Antibody Fv variants against restriction alleviation protein

Target, restriction alleviation protein: MTKLKPCPFCGNKEVILMSCAICDGYIYCDGCGFETKRYWDDLKDHKVVKSWQEKAIAAWNRRDGE

Starting Fv: VH: QVQLVQSGAEVKKPGSSVKVSCKASGGTIRYNAVSWVRQAPGQGLEWMGWIRPIYGTTNYAQKFQGRVIITADESSNTAYMELNSLKSEDTAVYYCAKGREEEIEPGTKIYTDLLAIWGQGTMVTVSS VL: DIVLTQTPLSLPVSLGDQASISCRSSQSVDDSNDLYAIHWYLQKPGQSPKLLIYKRSNRFSGVPDRFSGSGSGTDFTLKISRVEAEDLGVYFCSQYDYSDRVTFGAGTKLELK

Predicted starting complex, target first:
Amino acid sequence: MTKLKPCPFCGNKEVILMSCAICDGYIYCDGCGFETKRYWDDLKDHKVVKSWQEKAIAAWNRRDGE
Amino acid sequence: QVQLVQSGAEVKKPGSSVKVSCKASGGTIRYNAVSWVRQAPGQGLEWMGWIRPIYGTTNYAQKFQGRVIITADESSNTAYMELNSLKSEDTAVYYCAKGREEEIEPGTKIYTDLLAIWGQGTMVTVSS
Amino acid sequence: DIVLTQTPLSLPVSLGDQASISCRSSQSVDDSNDLYAIHWYLQKPGQSPKLLIYKRSNRFSGVPDRFSGSGSGTDFTLKISRVEAEDLGVYFCSQYDYSDRVTFGAGTKLELK
């Protein structure tokens, strides 16, 4: 998996993947308390084809127009 | 490896209270929900509630609402479950349980809310 | 509150048998995600429960592939293709409700004939 970039709001390098229920999650910055939206696994025939983690990391690392 | 170590067995009288501790080592309790689950002798598992220490939020099973207090002390990396107004029906083994902490990259951790890590259990006996 | 109904409550087997344990839930699981799907635990005599299967069919780390989970909607199944002595104990299904509260089934005791 691709490494998480620092928080775009406070620069904290220690950012965390959090699962609040068994199959969804979000990114949390323990520096400033910022939370992303919730992400879900993409399923096909009851199997994960794209994890919530992949989706969250891709969105977190997108820095176009910063 | 994350381990949960619970306080020792207790014998209590009806009407009293008990407070069981659950100390984590090898990882923090800050991010995962810490659940408490009990098991009366010869019976099944009964979830009592959880705390998520980072937000200070709790969630209790309806049966225990008003009698259970679940707390956490991040400085000692310990969660607590207090059960008040004890009855003989509260005689059980009390477990704490939490999700895993995994490191997917150096410095990048994931915290999940599966009940994957369990304490050894604490026997609480309530008798007159 | 969710009600989880496990059947059978007792399952006598010989070693090498296939075993099948059912869990029926009062909360339907949406086929488009596994958010509130069933989990399975094994409690061996004198031990704490151990996670076996999470989110319907995912084996937890270290769980042998003779264990499999399946199901949808309200009906879920745990299968053991060839029972070994280390598999004896009580199996519990578990589910989160929409308020993130946890429910366990009553348990199924897998024991020798």
């Amino acid at each position: 998996m691709t490494k998480l970039k620092p928080c775009p709001f406070c620069g904290n390098k220690e950012v965390i993947l959090m699962s609040c229920a068994i199959c969804d999650g979000y990114i949390y910055c323990d520096g400033c308390g910022f939370e992303t939206k919730r992400y879900w696994d993409d399923l096909k025939d009851h199997k994960v084809v794209k994890s919530w983690q992949e989706k969250a990391i891709a969105a977190w690392n997108r820095r176009d127009g910063e | 490896q994350v381990q949960l170590v619970q306080s020792g067995a207790e014998v209590k009288k009806p009407g009293s209270s008990v407070k069981v501790s659950c100390k984590a080592s090898g990882g923090t309790i800050r991010y995962n929900a810490v659940s408490w689950v009990r098991q009366a002798p010869g019976q099944g598992l009964e979830w009592m509630g959880w705390i998520r220490p980072i937000y200070g939020t709790t969630n209790y099973a309806q049966k225990f609402q008003g009698r259970v207090i679940i707390t956490a002390d991040e400085s000692s990396n310990t969660a607590y479950m207090e059960l008040n107004s004890l009855k003989s029906e509260d005689t059980a083994v009390y477990y704490c349980a939490k999700g895993r902490e995994e490191e997917i990259e150096p410095g990048t951790k994931i915290y999940t809310d599966l009940l994957a890590i369990w304490g050894q259990g604490t026997m609480v006996t309530v008798s007159s | 509150d969710i009600v989880l109904t496990q059947t059978p409550l007792s399952l006598p087997v010989s070693l090498g048998d296939q075993a099948s344990i059912s869990c029926r839930s009062s909360q339907s699981v949406d086929d488009s995600n596994d958010l509130y799907a069933i989990h399975w635990y094994l409690q061996k005599p004198g031990q704490s429960p151990k996670l076996l299967i999470y989110k319907r069919s995912n084996r937890f780390s270290g769980v042998p592939d003779r264990f499999s989970g399946s199901g949808s909607g309200t009906d879920f199944t745990l299968k053991i293709s060839r029972v070994e002595a280390e598999d004896l104990g009580v199996y519990f299904c578990s589910q989160y409700d929409y308020s993130d509260r946890v429910t366990f089934g009553a348990g199924t005791k897998l024991e020798l004939k």

Binder residues are marked HC (heavy chain) or LC (light chain), and unmarked residues are the target's. Numbering runs sequentially along each chain. Every structure and binding outcome here was computed, not measured.

The site centered on the target strand from Ile16 to Ser19, with which HC Lys109 and HC Tyr111 of CDR-H3 paired backbone to backbone. CDR-H1 met Ile16, Met18 and Asp30, while CDR-H2 reached Tyr26, Tyr28 and Glu35. The LC lay against Ala21 to Asp24 and the stretch from Trp40 to His46. Each variant was compared with its parent, the best design up to that point.

1. HC Y31F, I104L and T108I left predicted binding about level and were not kept. HC Phe31 lost the hydrogen bond to Asp30 but retained the tyrosine's packing and added Tyr28, suggesting that the ring mattered more than the hydroxyl. HC Leu104 met Gln53 instead of Leu17, while HC Ile108 reached Leu17 as well as Leu4.

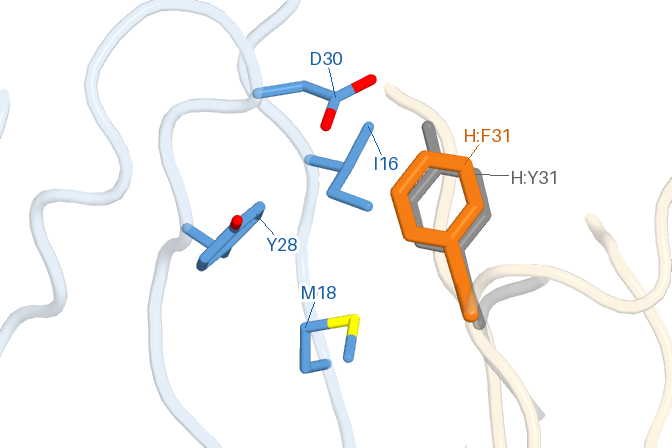
HC Y31F, with the old side chain gray, the new one orange, and target Ile16, Met18, Tyr28 and Asp30 blue. Here and below, any dashes link polar atoms that lie close in one sampled model; the text counts only contacts that most of the models share.

2. HC Y55F with T108G was predicted to bind worse, so the parent stayed. Without a hydroxyl, HC Phe55 lost the hydrogen bonds to Tyr26 and Glu35 and rested on Tyr28. HC Gly108 only grazed Leu4, against which the threonine had packed. Either loss could have been responsible.

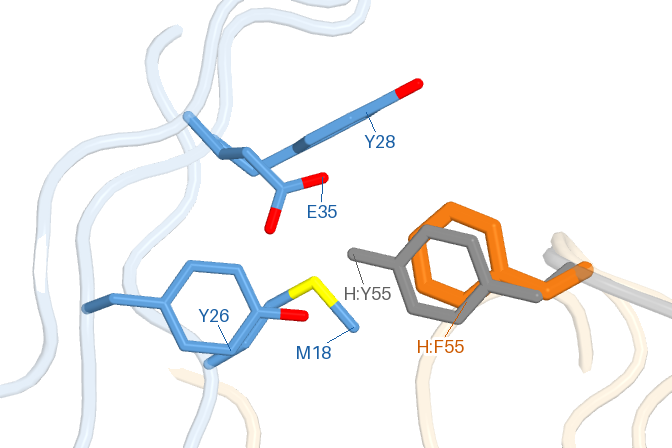
HC Y55F beside target Tyr26, Tyr28 and Glu35.

3. HC R52N and T108V with LC R56P were strongly disfavored by the calculation and dropped. The complex could not be placed reliably, leaving no new contacts to interpret. In the parent, HC Arg52 had brushed Met18, HC Thr108 had met Leu4, and LC Arg56 had made a hydrogen bond to His46 that a proline side chain could not supply.

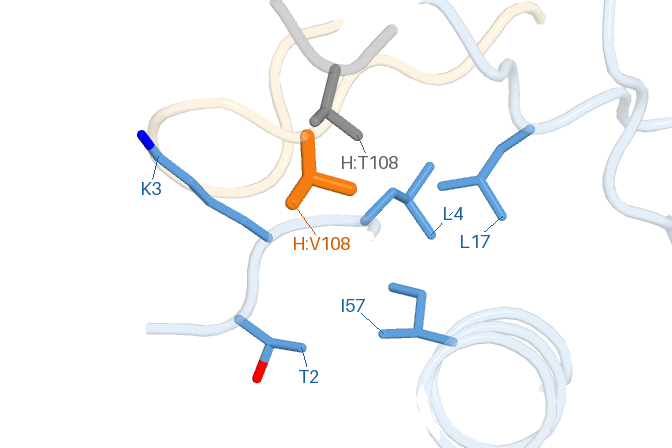
HC T108V with target Thr2, Lys3, Leu4 and Leu17.

4. With HC D113N and LC H39I, the Fv was expected to be a stronger binder and became the parent. Both old side chains had made only glancing contact. HC Asn113 now hydrogen-bonded to the backbone of Ser19 and Cys20, plausibly because an amide can donate hydrogen bonds where a carboxylate cannot. LC Ile39 settled against the nonpolar Ile22, as did LC Tyr96. Neither change was tested alone.

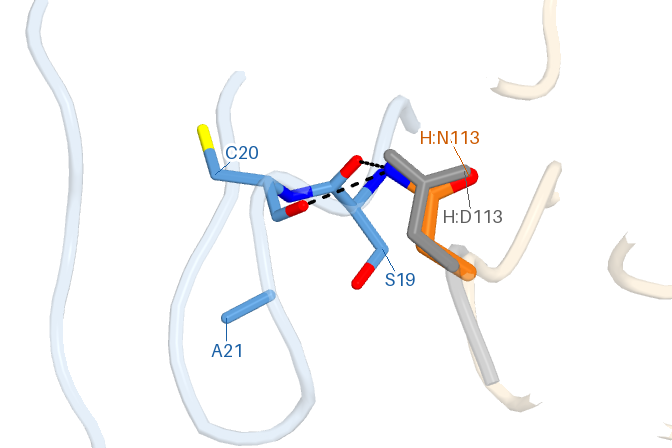
HC D113N beside target Ser19, Cys20 and Ala21.

5. HC Y55W and I110P made binding far less likely, by the model, and were discarded. No dependable pose emerged, so the cause was uncertain. Tryptophan lacks the hydroxyl that had engaged Tyr26 and Glu35. Proline replaced a side chain nestled against Leu17, Trp52 and Gln53, and may have distorted the backbone pairing on either side of it.

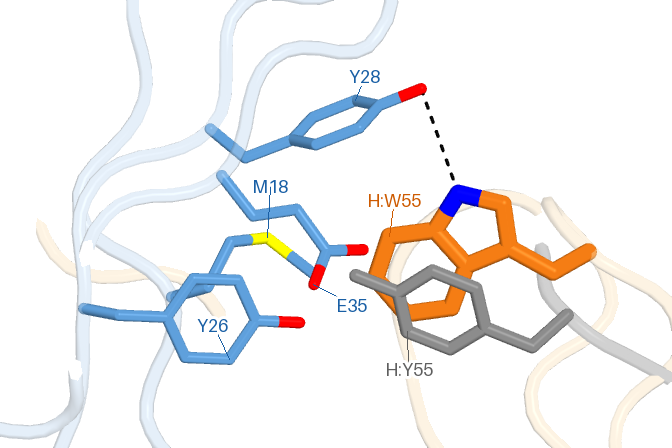
HC Y55W with target Met18, Tyr26, Tyr28 and Glu35.

6. The calculation favored HC R30K, P53A and Y55R, and all three were carried forward. HC Arg55 exchanged the tyrosine's hydrogen bonds for a salt bridge with Glu35 and a hydrogen bond to the Gly33 backbone. HC Lys30 preserved the salt bridge with Asp30, HC position 53 still had no steady contact, and HC Arg52 gained packing against Met18. The new charge pair was a likely contributor, though it was not isolated.

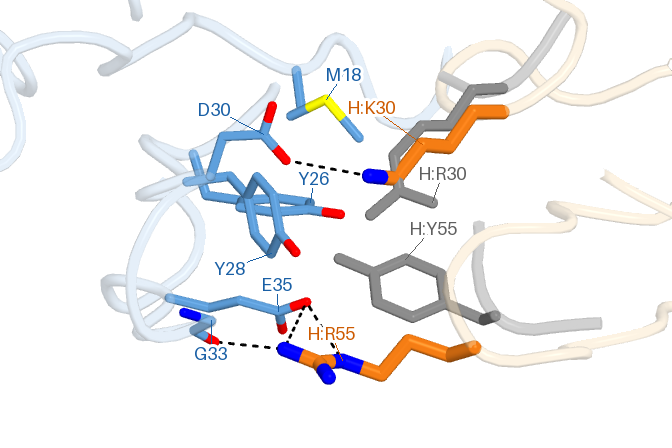
HC Y55R and R30K with target Asp30, Gly33 and Glu35.

7. HC K30Y and T108A with LC Y36H were predicted to bind much worse, and the parent stood. HC Tyr30 gave up the salt bridge with Asp30 and found no replacement, while the short HC Ala108 hardly reached Leu4. LC position 36 had no steady contact before or after, making the HC changes the likelier causes.

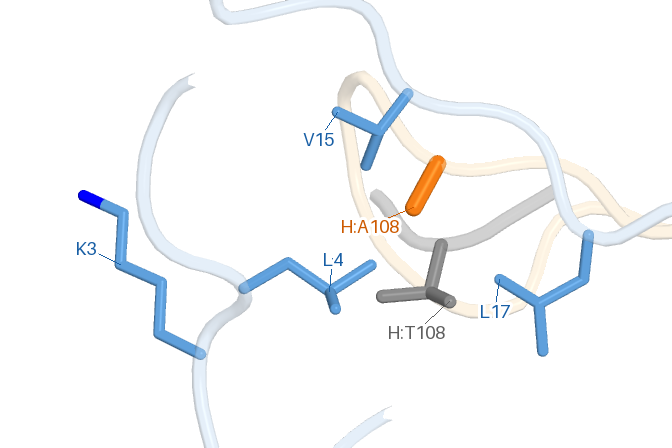
HC T108A near target Leu4, Val15 and Leu17.

8. The variant carrying HC Y31N with LC D34S and D100Q was inferior by the score and was set aside. HC Asn31 merely skimmed Met18, whereas the tyrosine had covered Ile16, Met18, Tyr28 and Asp30. LC Ser34 lost contact with Leu43, and LC Gln100 traded a salt bridge with Arg38 for contact with Cys20. Lost packing and lost charge pairing may both have counted.

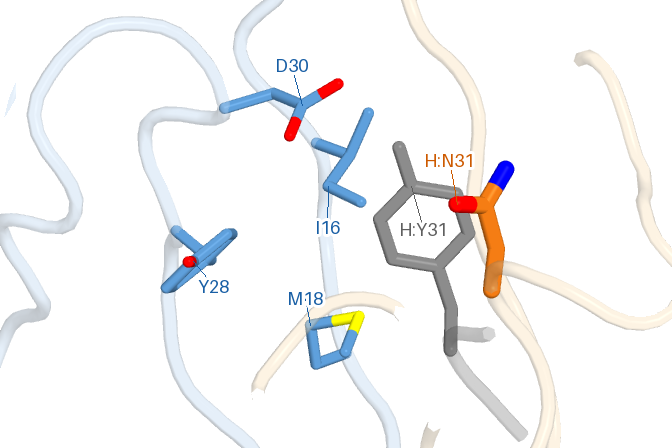
HC Y31N with target Ile16, Met18, Tyr28 and Asp30.

9. HC I104Y, E105V and T108I were predicted to bind better and gave the next parent. HC Tyr104 kept Leu17, left Met1 and extended to Gln53 and Ile57 on the helix. HC Val105 lay against Thr2, where the glutamate had only grazed Met1, and HC Ile108 added Thr2, Lys3 and Leu17 to the Leu4 contact. Broader packing over this partly nonpolar patch probably helped, although HC T108I had also appeared in variant 1 without a net gain.

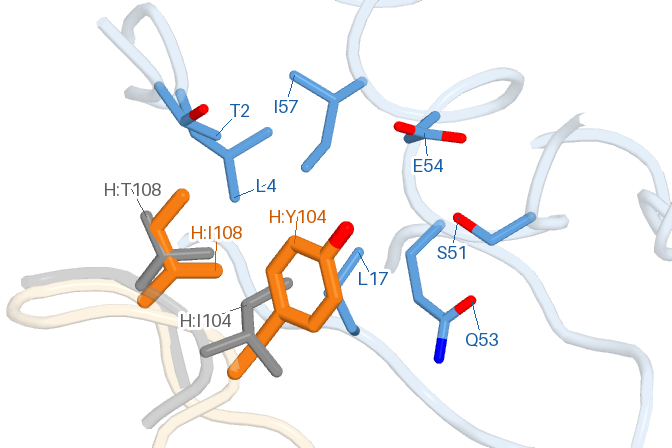
HC I104Y and T108I among target Thr2, Leu4, Leu17, Gln53 and Ile57.

10. A much weaker binder was expected from HC R52T and R55L with LC D100N, so none was retained. HC Thr52 lost the arginine's packing against Met18 and its hydrogen bond to the Ser19 backbone. HC Leu55 touched Tyr28 and Glu35, and LC Asn100 touched Cys20, but these neutral side chains could not maintain the salt bridges with Glu35 and Arg38.

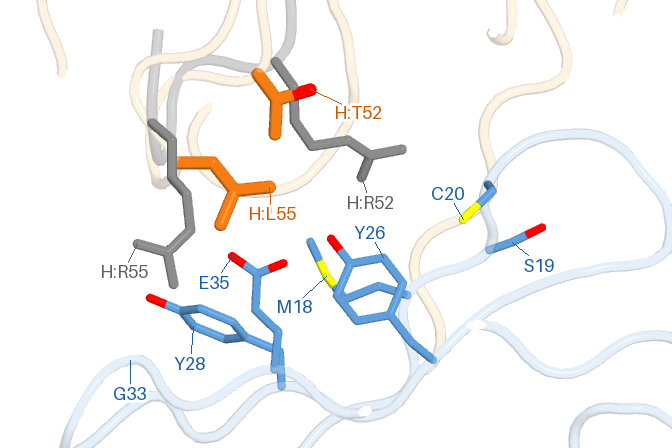
HC R55L and R52T with target Met18, Ser19, Tyr28 and Glu35.

11. HC L114F with LC D34L was neither favored nor disfavored by the calculation, and the parent remained. HC Phe114 sat against Ile22 as the leucine had, suggesting room for either hydrophobic side chain. LC Leu34 lost the aspartate's hydrogen bond to His46, with no evident net cost to the variant.

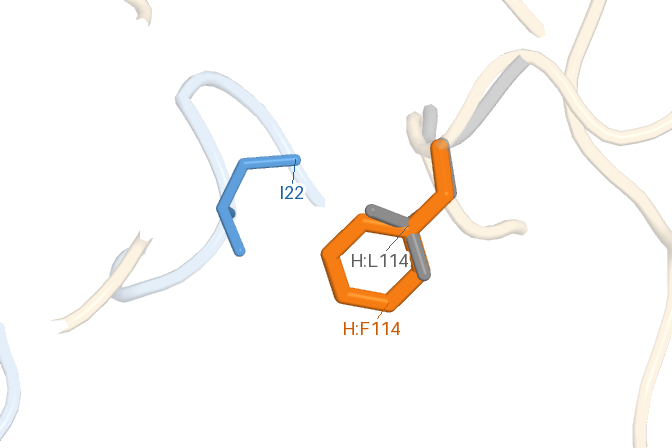
HC L114F beside target Ile22.

12. HC R52G with LC L35I and Y96Q was less likely to bind, by the model, and was not adopted. Glycine removed the contacts with Met18 and Ser19. LC Ile35 lost the leucine's hold on Cys23, Asp41 and Leu43, perhaps because it branches closer to the backbone. LC Gln96 kept Ala21 but no longer covered Ile22.

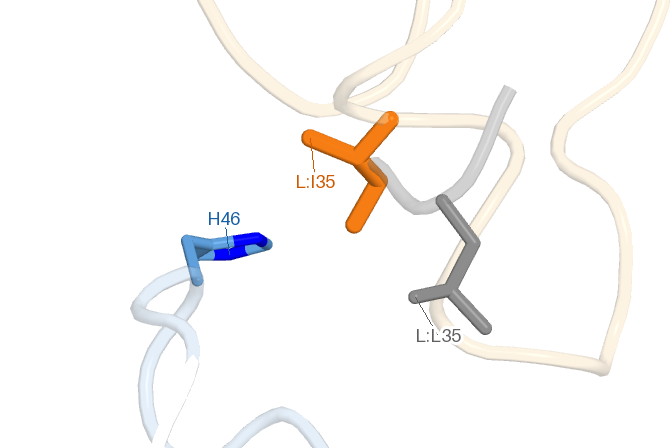
LC L35I with target His46, the old binder laid onto the new pose.

13. HC Y31H and I110L with LC Y36F were comparable to the parent by the score and did not replace it. HC His31 lost Tyr28 but preserved the other packing and the hydrogen bond to Asp30. HC Leu110 met Leu17 and Trp52 as the isoleucine had. LC Phe36 added contact with Trp40, without an overall benefit.

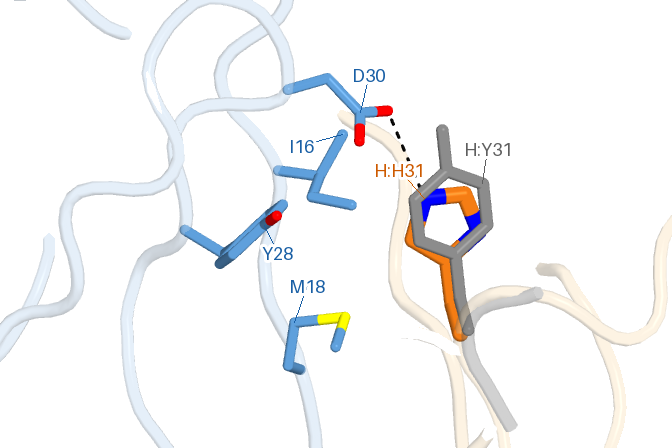
HC Y31H among target Ile16, Met18, Tyr28 and Asp30.

14. The calculation disfavored HC R52Y with LC Y36F and D100W, leaving the parent in place. HC Tyr52 still met Met18 but hydrogen-bonded to Tyr26 instead of the Ser19 backbone. LC Trp100 spread over Cys20, Ala21 and Arg38 at the cost of the salt bridge, and LC Phe36 again reached Trp40. The added aromatic packing apparently did not offset the lost polar contacts.

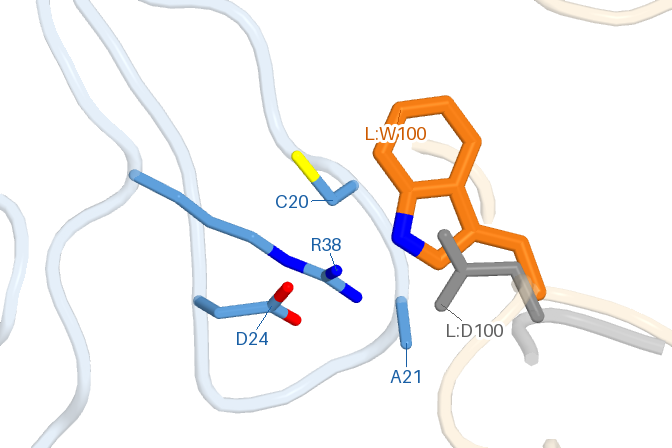
LC D100W with target Cys20, Ala21, Asp24 and Arg38.

15. HC R52T, T112Y and N113D were predicted to bind far worse and were rejected. HC Thr52 again lost Met18 and Ser19, and HC Asp113 lost the asparagine's hydrogen bonds to the backbone of Ser19 and Cys20. HC Tyr112 made fuller contact with Ser19 than the threonine had, which seemed a poor substitute for those bonds.

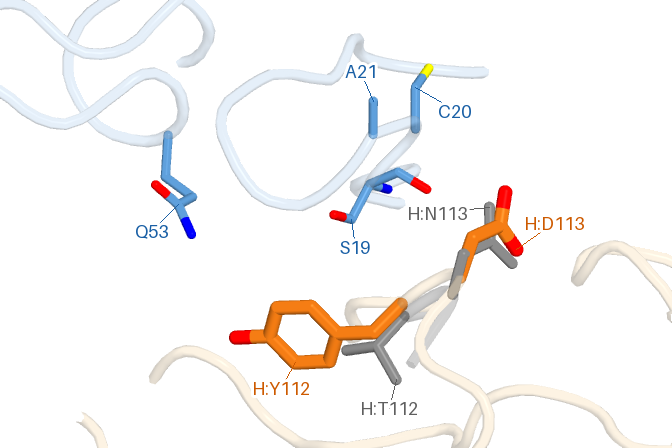
HC N113D and T112Y near target Ser19, Cys20 and Ala21.

Variant 9 was the best design overall and was predicted to bind far better than the start, with a confidently modelled interface. It carried HC R30K, P53A, Y55R, I104Y, E105V, T108I and D113N, together with LC H39I.

Final Fv: VH: QVQLVQSGAEVKKPGSSVKVSCKASGGTIKYNAVSWVRQAPGQGLEWMGWIRAIRGTTNYAQKFQGRVIITADESSNTAYMELNSLKSEDTAVYYCAKGREEEYVPGIKIYTNLLAIWGQGTMVTVSS VL: DIVLTQTPLSLPVSLGDQASISCRSSQSVDDSNDLYAIIWYLQKPGQSPKLLIYKRSNRFSGVPDRFSGSGSGTDFTLKISRVEAEDLGVYFCSQYDYSDRVTFGAGTKLELK

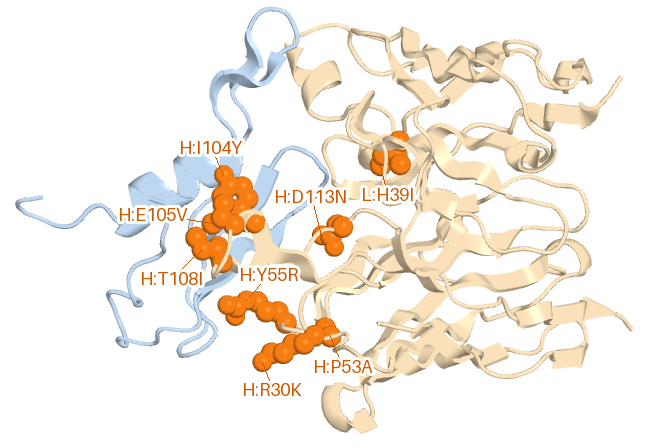
The final complex, with the target pale blue, the binder pale orange and side chains that differ from the start as orange spheres.

Because changes always came in groups, the preferences at single positions remained inferences. The predictions favored a CDR-H3 paired with the target strand through HC Lys109 and HC Tyr111, with HC Asn113 and HC Arg52 adding hydrogen bonds to the target backbone. Around Leu4, Leu17 and the helix they favored substantial, mostly nonpolar side chains: HC Tyr104, HC Val105, HC Ile108, and isoleucine or leucine at HC 110. An aromatic ring suited HC 31, over Ile16 and Met18. LC Ile39, LC Tyr96 and leucine or phenylalanine at HC 114 covered Ile22, with LC Leu35 on neighboring Cys23. Complementary charges completed the interface: a basic HC 30 for Asp30, HC Arg55 for Glu35, LC Asp100 for Arg38, and the unvaried LC Lys55 for Asp41.

The predictions disfavored variants that replaced HC Arg52, removed the salt bridges to Asp30, Glu35 or Arg38, shrank HC 108 to glycine or alanine, took the ring from HC 31, or returned HC 113 to aspartate. Those with proline at HC 110 or LC 56 yielded no reliable model of the complex.